# Editing a nanobody against a GntR family regulator

The target is a GntR family transcriptional regulator from Actinomycetota: MLKVKVDRSETLVLHDQVAAELRRAIAEGEALPGERLPPARDLAAVLGVNRNTVLRALRLLRDEGLLEFRRGRGITVAGTRERGAVVARTKELLEFAREQGYRREELVQIIKTIP

The starting nanobody binder, numbered sequentially like the target: QVQLVESGGGLVQAGGSLRLSCAASRRILDTYVMAWFRQAPGKEREFVAKITWSGGSTTYGDSVKGRFTISRDKGKNTVYLQMDSLKPEDTAVYYCAAGFKILSARRPERYIYWGQGTQVTVSS

In silico complex, binder last:
Amino acid sequence: MLKVKVDRSETLVLHDQVAAELRRAIAEGEALPGERLPPARDLAAVLGVNRNTVLRALRLLRDEGLLEFRRGRGITVAGTRERGAVVARTKELLEFAREQGYRREELVQIIKTIP
Amino acid sequence: QVQLVESGGGLVQAGGSLRLSCAASRRILDTYVMAWFRQAPGKEREFVAKITWSGGSTTYGDSVKGRFTISRDKGKNTVYLQMDSLKPEDTAVYYCAAGFKILSARRPERYIYWGQGTQVTVSS
């Protein structure tokens, strides 16, 4: 039985799992452009992983362009608070359109045709 | 160091309505998600609903979808749970919770601050 291989595999999965959770939250608009993340130590405490696992995940997301590391501001979701507001309003519009029977592609066509 | 205080629980007949409130002792930050959980005797805490503080995005547990509505008033620093069409199986202690929205989940262990709970009893 190869317990060492399982442990190493679980370690690699952990930082990727953290990155995937954060990527999903950003993609779904639960964390908006320009918003600050909690410190890595606080994220690690909630997730039940060591701080270095969180830091590695955060660096992956930075390299993907999803996060920005800013001196004096910590870590923020890439983009501005203004962009975040546009994203939030766009999500509201998408939900309204879906409720009225419009698919995403149809909404895009409407947007293209208005002045 | 956020204290959460639930109110609005009580006894109600099946088919009735209740509105729960959860007041926070400090301003809730835009990085937070607020949630309601419930726990019936002998059962684990069950996710009821959550709302992101800044965006207002909501998610509901399957057993309450369509009957319960979570909302918040940022000016009053308060989250609400409107419970309509109540059933005896909704009987539980209802807990308000707060956690980081970037770690948004339906699992109680992701939440940092918890209220003491308010009892909701639905008689048949």

Nothing here was tested at the bench, so every structure and every change in binding is a prediction.

## Tyrosine in place of Ser104, alanine in place of Arg110

In the binder's CDR3 loop, Ser104 hydrogen-bonds to target Glu30 and Arg110 forms a salt bridge with target Glu21. Say we make both edits: is the prediction a gain, a loss or no real change?

A large predicted loss, with no reliable placement on the target. Removing polar partners from these glutamates may be responsible, as may tyrosine's bulk. The starting design remains the parent, the best so far.

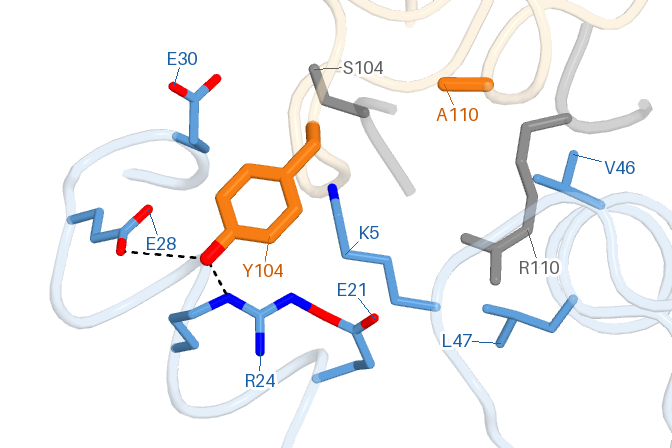
Tyr104 and Ala110 near target Glu21 and Glu30, with old side chains gray, new ones orange and target residues blue. These views use one predicted model apiece and draw its polar contacts as dashes; the discussion ignores those that don't recur across predictions.

## Tryptophan in place of Phe100, isoleucine in place of Leu103 and Glu109

Within CDR3, Phe100 rests against target Pro38, Asp42 and Val46, Leu103 contacts target Leu43, Val46 and Leu47, and Glu109 grazes target Val46. Are these edits likely to harm binding?

Yes, predicted binding falls, and the parent stays. The binder sits differently: Trp100 meets target Leu22, Leu37, Pro38 and Leu43, Ile103 moves to target Glu21, and Ile109 has no lasting contact. The larger ring may displace the loop from its hydrophobic seat.

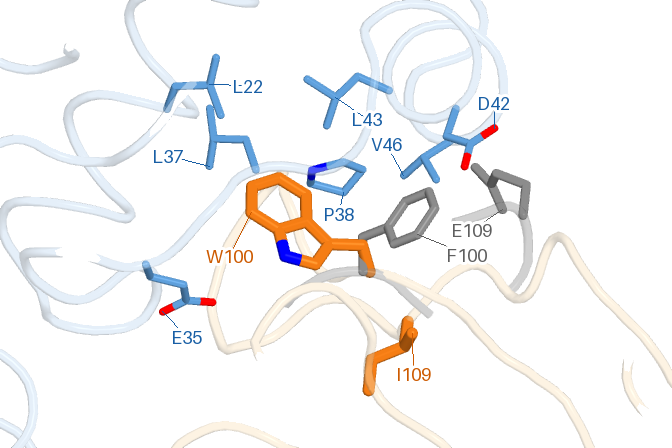
Trp100 and Ile109 with target Leu22, Leu37, Pro38 and Leu43.

## Glycine in place of Ser54, asparagine in place of Ser57, isoleucine in place of Leu103

In CDR2, Ser54 hydrogen-bonds to target Glu35 and Ser57 brushes target Lys91. Leu103 lies on the target's hydrophobic patch. Do these edits weaken the modelled interaction?

Yes, greatly, and they are discarded. No dependable complex emerges. Glycine cannot supply serine's side-chain hydrogen bond and may loosen CDR2, although the other edits could contribute.

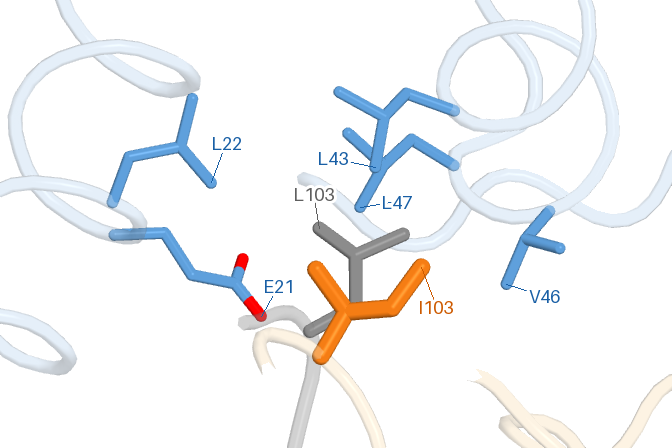
Ile103 beside target Leu43, Val46 and Leu47.

## Tyrosine in place of Arg107, methionine in place of Arg110

Both CDR3 arginines lie near target Glu21, Arg107 only glancingly and Arg110 in a salt bridge. Would dropping this variant mean missing a better binder?

No, drop it: predicted binding declines sharply, and the binder's position becomes uncertain. Methionine is long but uncharged, so the likely problem is lost positive charge near the glutamate.

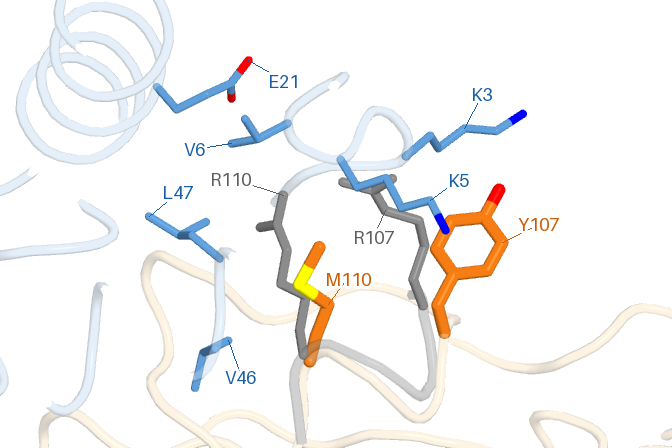
Met110 and Tyr107 near target Glu21, Val46 and Leu47.

## Histidine in place of Lys101, methionine in place of Ile102

In CDR3, Lys101 leans on target Glu30 and pairs with target Glu35. Ile102 nestles among target Leu22, Ala25, Ile26 and Ala31. Should we expect a gain, a loss or no real change?

A large predicted loss, without a trustworthy pose, so the parent stands. Histidine is shorter and usually neutral, while flexible methionine may fit this hollow less well than branched isoleucine.

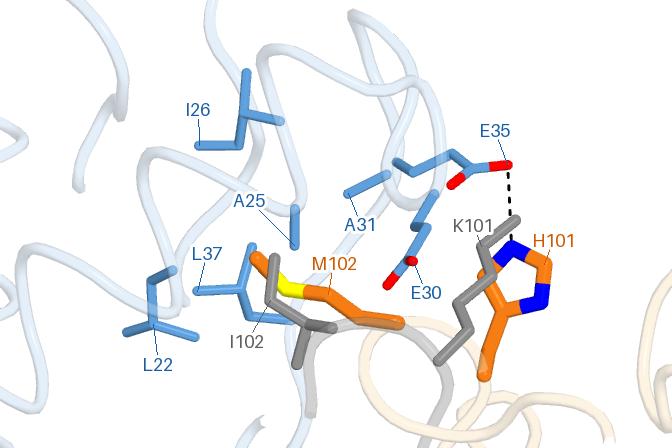
Met102 and His101 with target Leu22, Ala25, Glu30 and Glu35.

## Asparagine in place of Thr52, arginine in place of Ser57

These CDR2 residues make only faint contact, Thr52 with target Glu30 and Ser57 with target Lys91. Is replacing them likely to be harmful?

No, predicted binding improves greatly, and this becomes the parent. Asn52 hydrogen-bonds to target Glu30, while Arg57 forms a salt bridge with it and hydrogen-bonds to the backbone of target Glu28. Hydrogen-bond donors probably suit this acidic stretch, but neither edit can be credited alone.

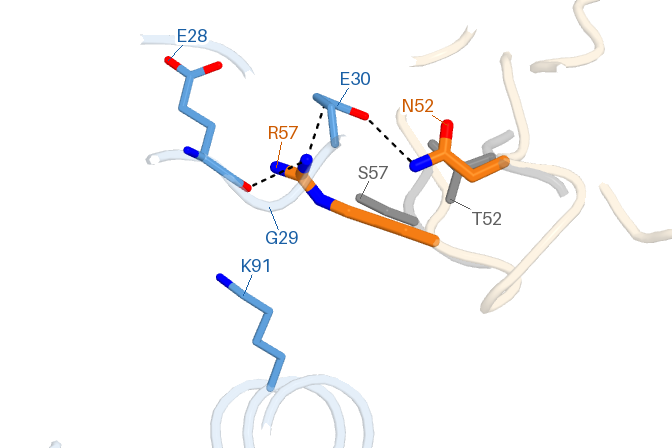
Arg57 and Asn52 beside target Glu28, Gly29 and Glu30.

## Asparagine in place of Lys101, leucine in place of Glu109

The parent's Lys101 forms a salt bridge with target Glu35, while Glu109 has no regular partner. Do these CDR3 edits weaken the interaction?

No, predicted binding is essentially unaffected, and the parent is retained. Asn101 hydrogen-bonds to the backbone of target Arg36, Leu109 stays clear, and binder Thr31 gains contact with target Arg36 and Leu37. Binder Asn52 switches from target Glu30's side chain to its backbone, and binder Arg57 releases target Glu28. Gains and losses seem to cancel.

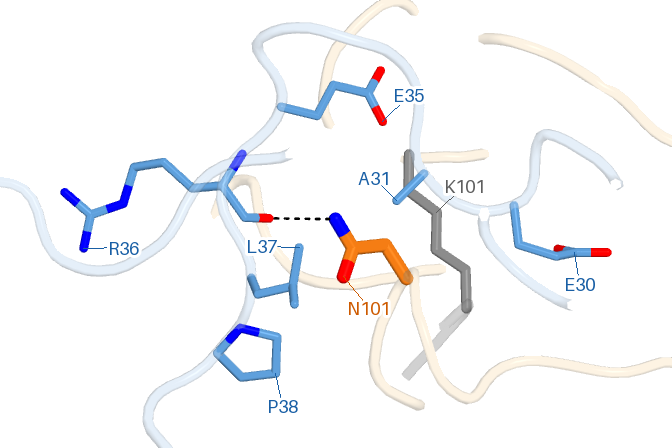
Asn101 near target Glu35, Arg36 and Leu37.

## Leucine in place of Ile102, threonine in place of Ser104

In the parent's CDR3, Ile102 contacts target Leu22, Ala25 and Pro38, and Ser104 hydrogen-bonds to target Glu30. Would setting this pair aside cost us a better binder?

No, set it aside: predicted binding is far weaker. Leu102 exchanges target Pro38 for Glu30, Ala31 and Leu37, and Thr104 makes no stable contact. Binder Arg57 leaves target Glu28 for Leu32, Glu35 and the Glu30 backbone, while binder Asn52 loses target Glu30 and binder Ile112 loses target Val46. Altered branching may shift the neighboring loops.

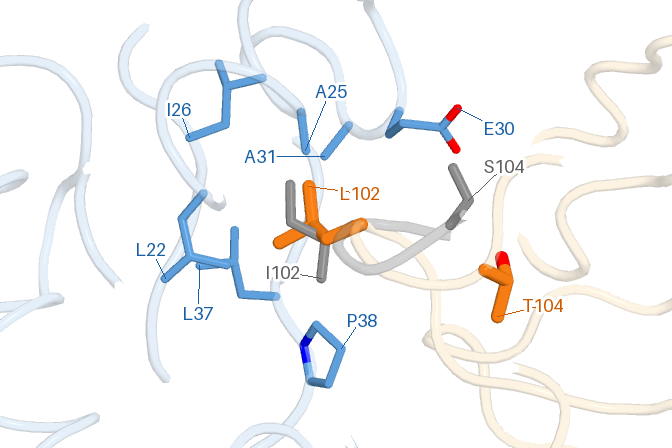
Leu102 and Thr104 with target Leu22, Ala25, Glu30 and Ala31.

## Serine in place of Gly55, valine in place of Ile102

Gly55 in CDR2 has no consistent target contact, and Ile102 occupies the hollow by target Leu22, Ala25 and Pro38. Say we make both edits: gain, loss or no real change?

A predicted gain, making this the parent. Ser55 remains unengaged, and Val102 keeps target Leu22 and Ala25. Binder Asn52 adds a hydrogen bond to target Glu30's backbone, and binder Lys101 settles against target Glu30 and Ala31. Valine keeps isoleucine's branching with less bulk, perhaps letting the loops sit closer, though serine could also help.

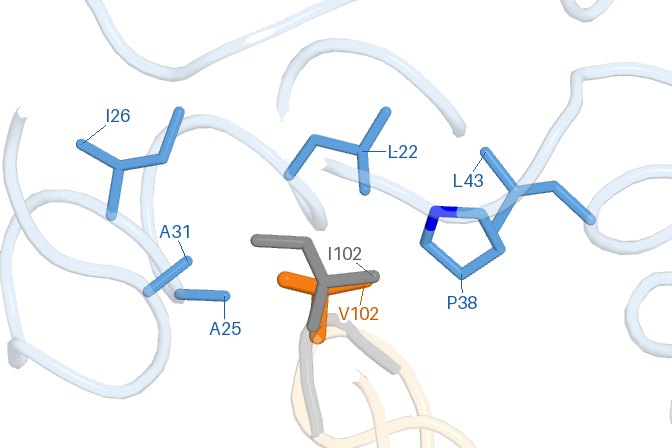
Val102 beside target Leu22, Ala25 and Pro38.

## Tyrosine in place of Ser54, threonine in place of Phe100, asparagine in place of Leu103

Ser54 bonds to target Glu35, while Phe100 and Leu103 cover the patch around target Pro38, Leu43, Val46 and Leu47. Are these edits likely to hurt?

Yes, predicted binding drops steeply, and the parent stays. No convincing pose is found. Smaller polar side chains probably cover the hydrophobic patch poorly, and tyrosine may crowd CDR2.

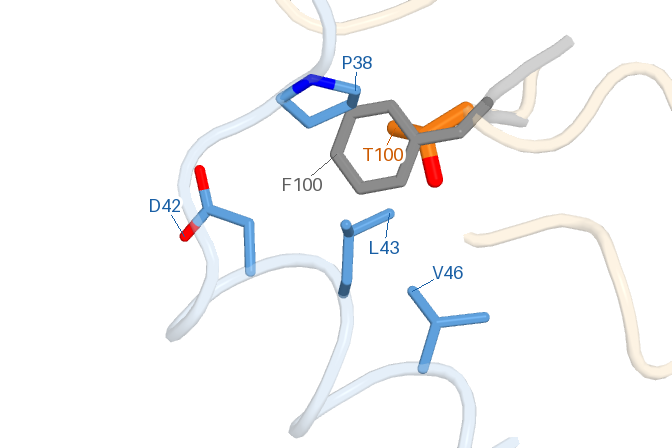
Thr100, overlaid on the earlier design's pose, with target Pro38, Asp42, Leu43 and Val46.

## Glutamate in place of Phe100, threonine in place of Val102, serine in place of Arg110

Phe100 lies against target Pro38, Asp42 and Val46, and Val102 against target Leu22 and Ala25. Arg110 touches target Val4 and pairs with target Glu21. Do these CDR3 edits weaken the interaction?

Yes, severely in the prediction, and they are rejected. The binder cannot be placed with confidence. Each edit is suspect: glutamate could repel target Asp42, threonine brings a hydroxyl to a nonpolar site, and serine cannot form the salt bridge.

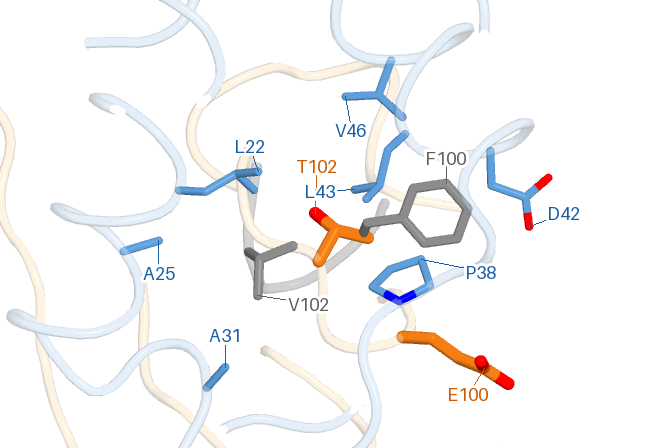
Thr102 and Glu100 with target Leu22, Ala25, Pro38 and Asp42.

## Aspartate in place of Leu29, alanine in place of Val33, valine in place of Leu103

Leu29 and Val33 in CDR1 make no sustained target contact, whereas Leu103 meets target Leu43, Val46 and Leu47. Would skipping this variant mean missing a better binder?

Yes, keep it: predicted binding improves, and it becomes the parent. Asp29 forms a salt bridge with target Arg36, which binder Thr31 now touches too. Val103 retains target Leu43 and Leu47, and Ala33 stays out of contact. Closer CDR1 engagement may help, but no edit is isolated.

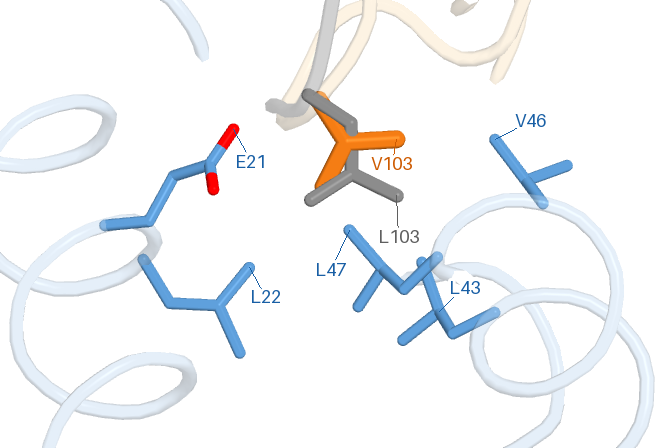
Val103 beside target Leu43, Val46 and Leu47.

## Lysine in place of Arg57, alanine in place of Val102

Arg57 engages target Glu30 and the Glu28 backbone, and Val102 sits against target Leu22 and Ala25. Does the prediction show a gain, a loss or no real change?

A large predicted loss, so the parent holds. Lys57 merely rests on target Gly29, Ala102 only skims its hollow, and binder Lys101 loses target Ala31. Alanine is probably too small to fill the site, though the changes in CDR2 may contribute.

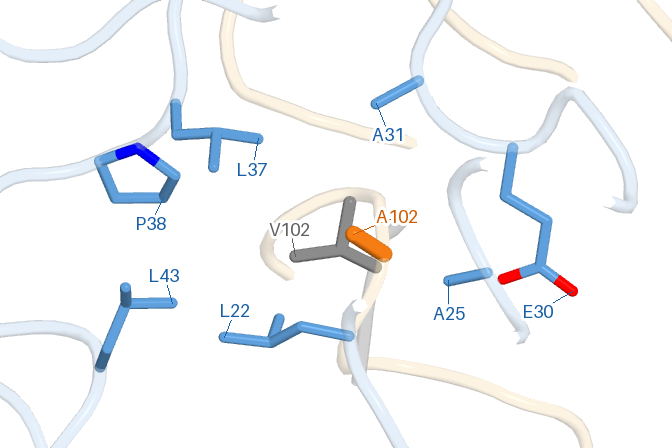
Ala102 with target Leu22, Ala25, Glu30 and Leu37.

## Asparagine in place of Thr31, isoleucine in place of Val103

Thr31 in CDR1 lies along target Arg36, Leu37 and Pro38, and Val103 touches target Leu43 and Leu47. Are these edits likely to be harmful?

No, they are predicted to be neutral, and the parent stays. Ile103 adds target Val46, but Asn31 keeps only target Pro38. Binder Asp29, Ser54 and Lys101 lose their links to target Arg36, Glu35 and Ala31, respectively. Fuller hydrophobic packing may compensate, or those links may matter little.

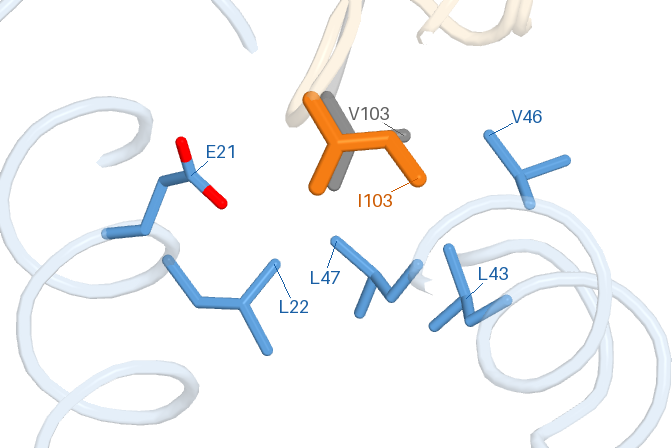
Ile103 against target Leu43, Val46 and Leu47.

## Asparagine in place of Ser54, alanine in place of Ser104, tyrosine in place of Arg106

Ser54 hydrogen-bonds to target Glu35. In this parent, neither Ser104 nor Arg106 in CDR3 holds a target contact. Do these edits weaken the interaction?

No, predicted binding is about the same, and the parent is kept. Asn54 preserves the hydrogen bond, presumably with its amide standing in for the hydroxyl. Ala104 and Tyr106 remain unengaged.

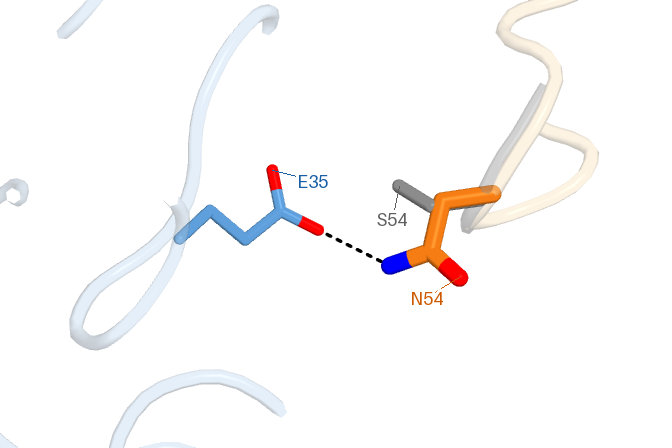
Asn54 beside target Glu35.

## Tryptophan in place of Phe100, lysine in place of Arg110

Phe100 contacts target Pro38, Asp42 and Val46, and Arg110 pairs with target Glu21. Would dropping these CDR3 edits mean missing a better binder?

No, drop them: predicted binding declines greatly. Trp100 keeps the same partners and binder Val102 gains target Pro38, but Lys110 lies against target Val4 with no salt bridge. Arginine's reach and shape may matter beyond its charge, although tryptophan's bulk could share the blame.

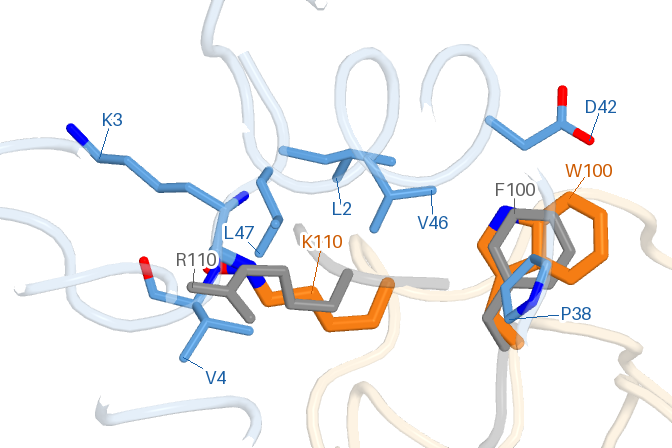
Trp100 and Lys110 with target Val4, Pro38, Asp42 and Val46.

## Serine in place of Arg57 and Arg106

Arg57 links to target Glu30 and the Glu28 backbone, while Arg106 has no steady partner. Say we make both edits: gain, loss or no real change?

No real change is predicted, and the parent remains. Neither serine engages the target, and binder Asp29 loses its salt bridge with target Arg36. Both bridges thus seem dispensable here, which casts more suspicion on Ala102 in the earlier trial with Lys57.

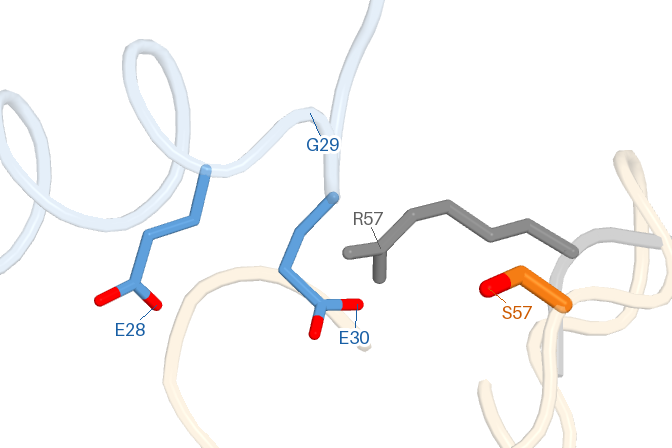
Ser57 near target Glu28, Gly29 and Glu30.

## Asparagine in place of Ser54, glycine in place of Ala105, tyrosine in place of Arg106

Ser54 bonds to target Glu35, while Ala105 and Arg106 in CDR3 stand clear of the target. Is this combination likely to harm binding?

No, it is predicted to be neutral and is not adopted. Asn54 again bonds to target Glu35. Gly105 and Tyr106 find no partner, which probably explains the tolerance.

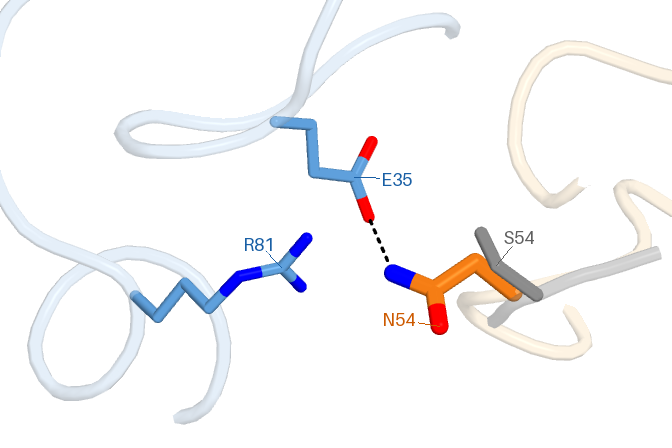
Asn54 with target Glu35 and Arg81.

## Asparagine in place of Ser54, alanine in place of Ser104, glycine in place of Ala105

Of these binder residues, only Ser54 has a persistent partner, target Glu35. Do the edits weaken the interaction?

No, predicted binding is essentially unchanged, and the parent stays. Asn54 maintains the hydrogen bond, and Ala104 and Gly105 remain free, suggesting these side chains contribute little.

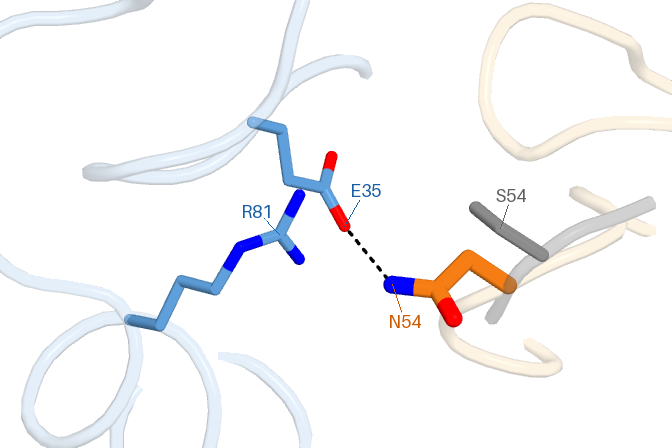
Asn54 near target Glu35 and Arg81.

## The resulting design

The best design carries Asp29, Ala33, Asn52, Ser55, Arg57, Val102 and Val103. It is predicted to bind far better than the start, with a confidently modelled interface.

Its sequence: QVQLVESGGGLVQAGGSLRLSCAASRRIDDTYAMAWFRQAPGKEREFVAKINWSSGRTTYGDSVKGRFTISRDKGKNTVYLQMDSLKPEDTAVYYCAAGFKVVSARRPERYIYWGQGTQVTVSS

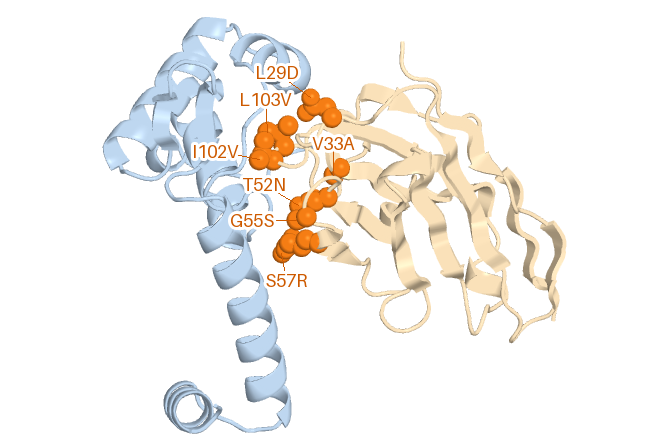
The final complex, with the target pale blue, the binder pale orange and side chains that differ from the start as orange spheres.

## What this target wants from a binder

The predictions favor a hydrophobic CDR3 core: phenylalanine at binder position 100 against target Pro38 and Val46, valine at 102 against target Leu22 and Ala25, and valine or isoleucine at 103 against target Leu43 and Leu47. Binder Ile112 also covers target Val46.

Around that core, they favor partners for the target's glutamates: binder Lys50 and Asn52 for Glu30, serine or asparagine at 54 and lysine at 101 for Glu35, and Arg110 for Glu21. Binder Asp29, Arg57 and Lys101 form salt bridges that can be lost at little predicted cost, and positions 104 to 106 tolerate some changes in the final design.

The predictions argue against polar residues in the core, tryptophan at 100, leucine, methionine or alanine at 102, and replacing Arg110. Each was tried alongside other edits, so these warnings remain inferences.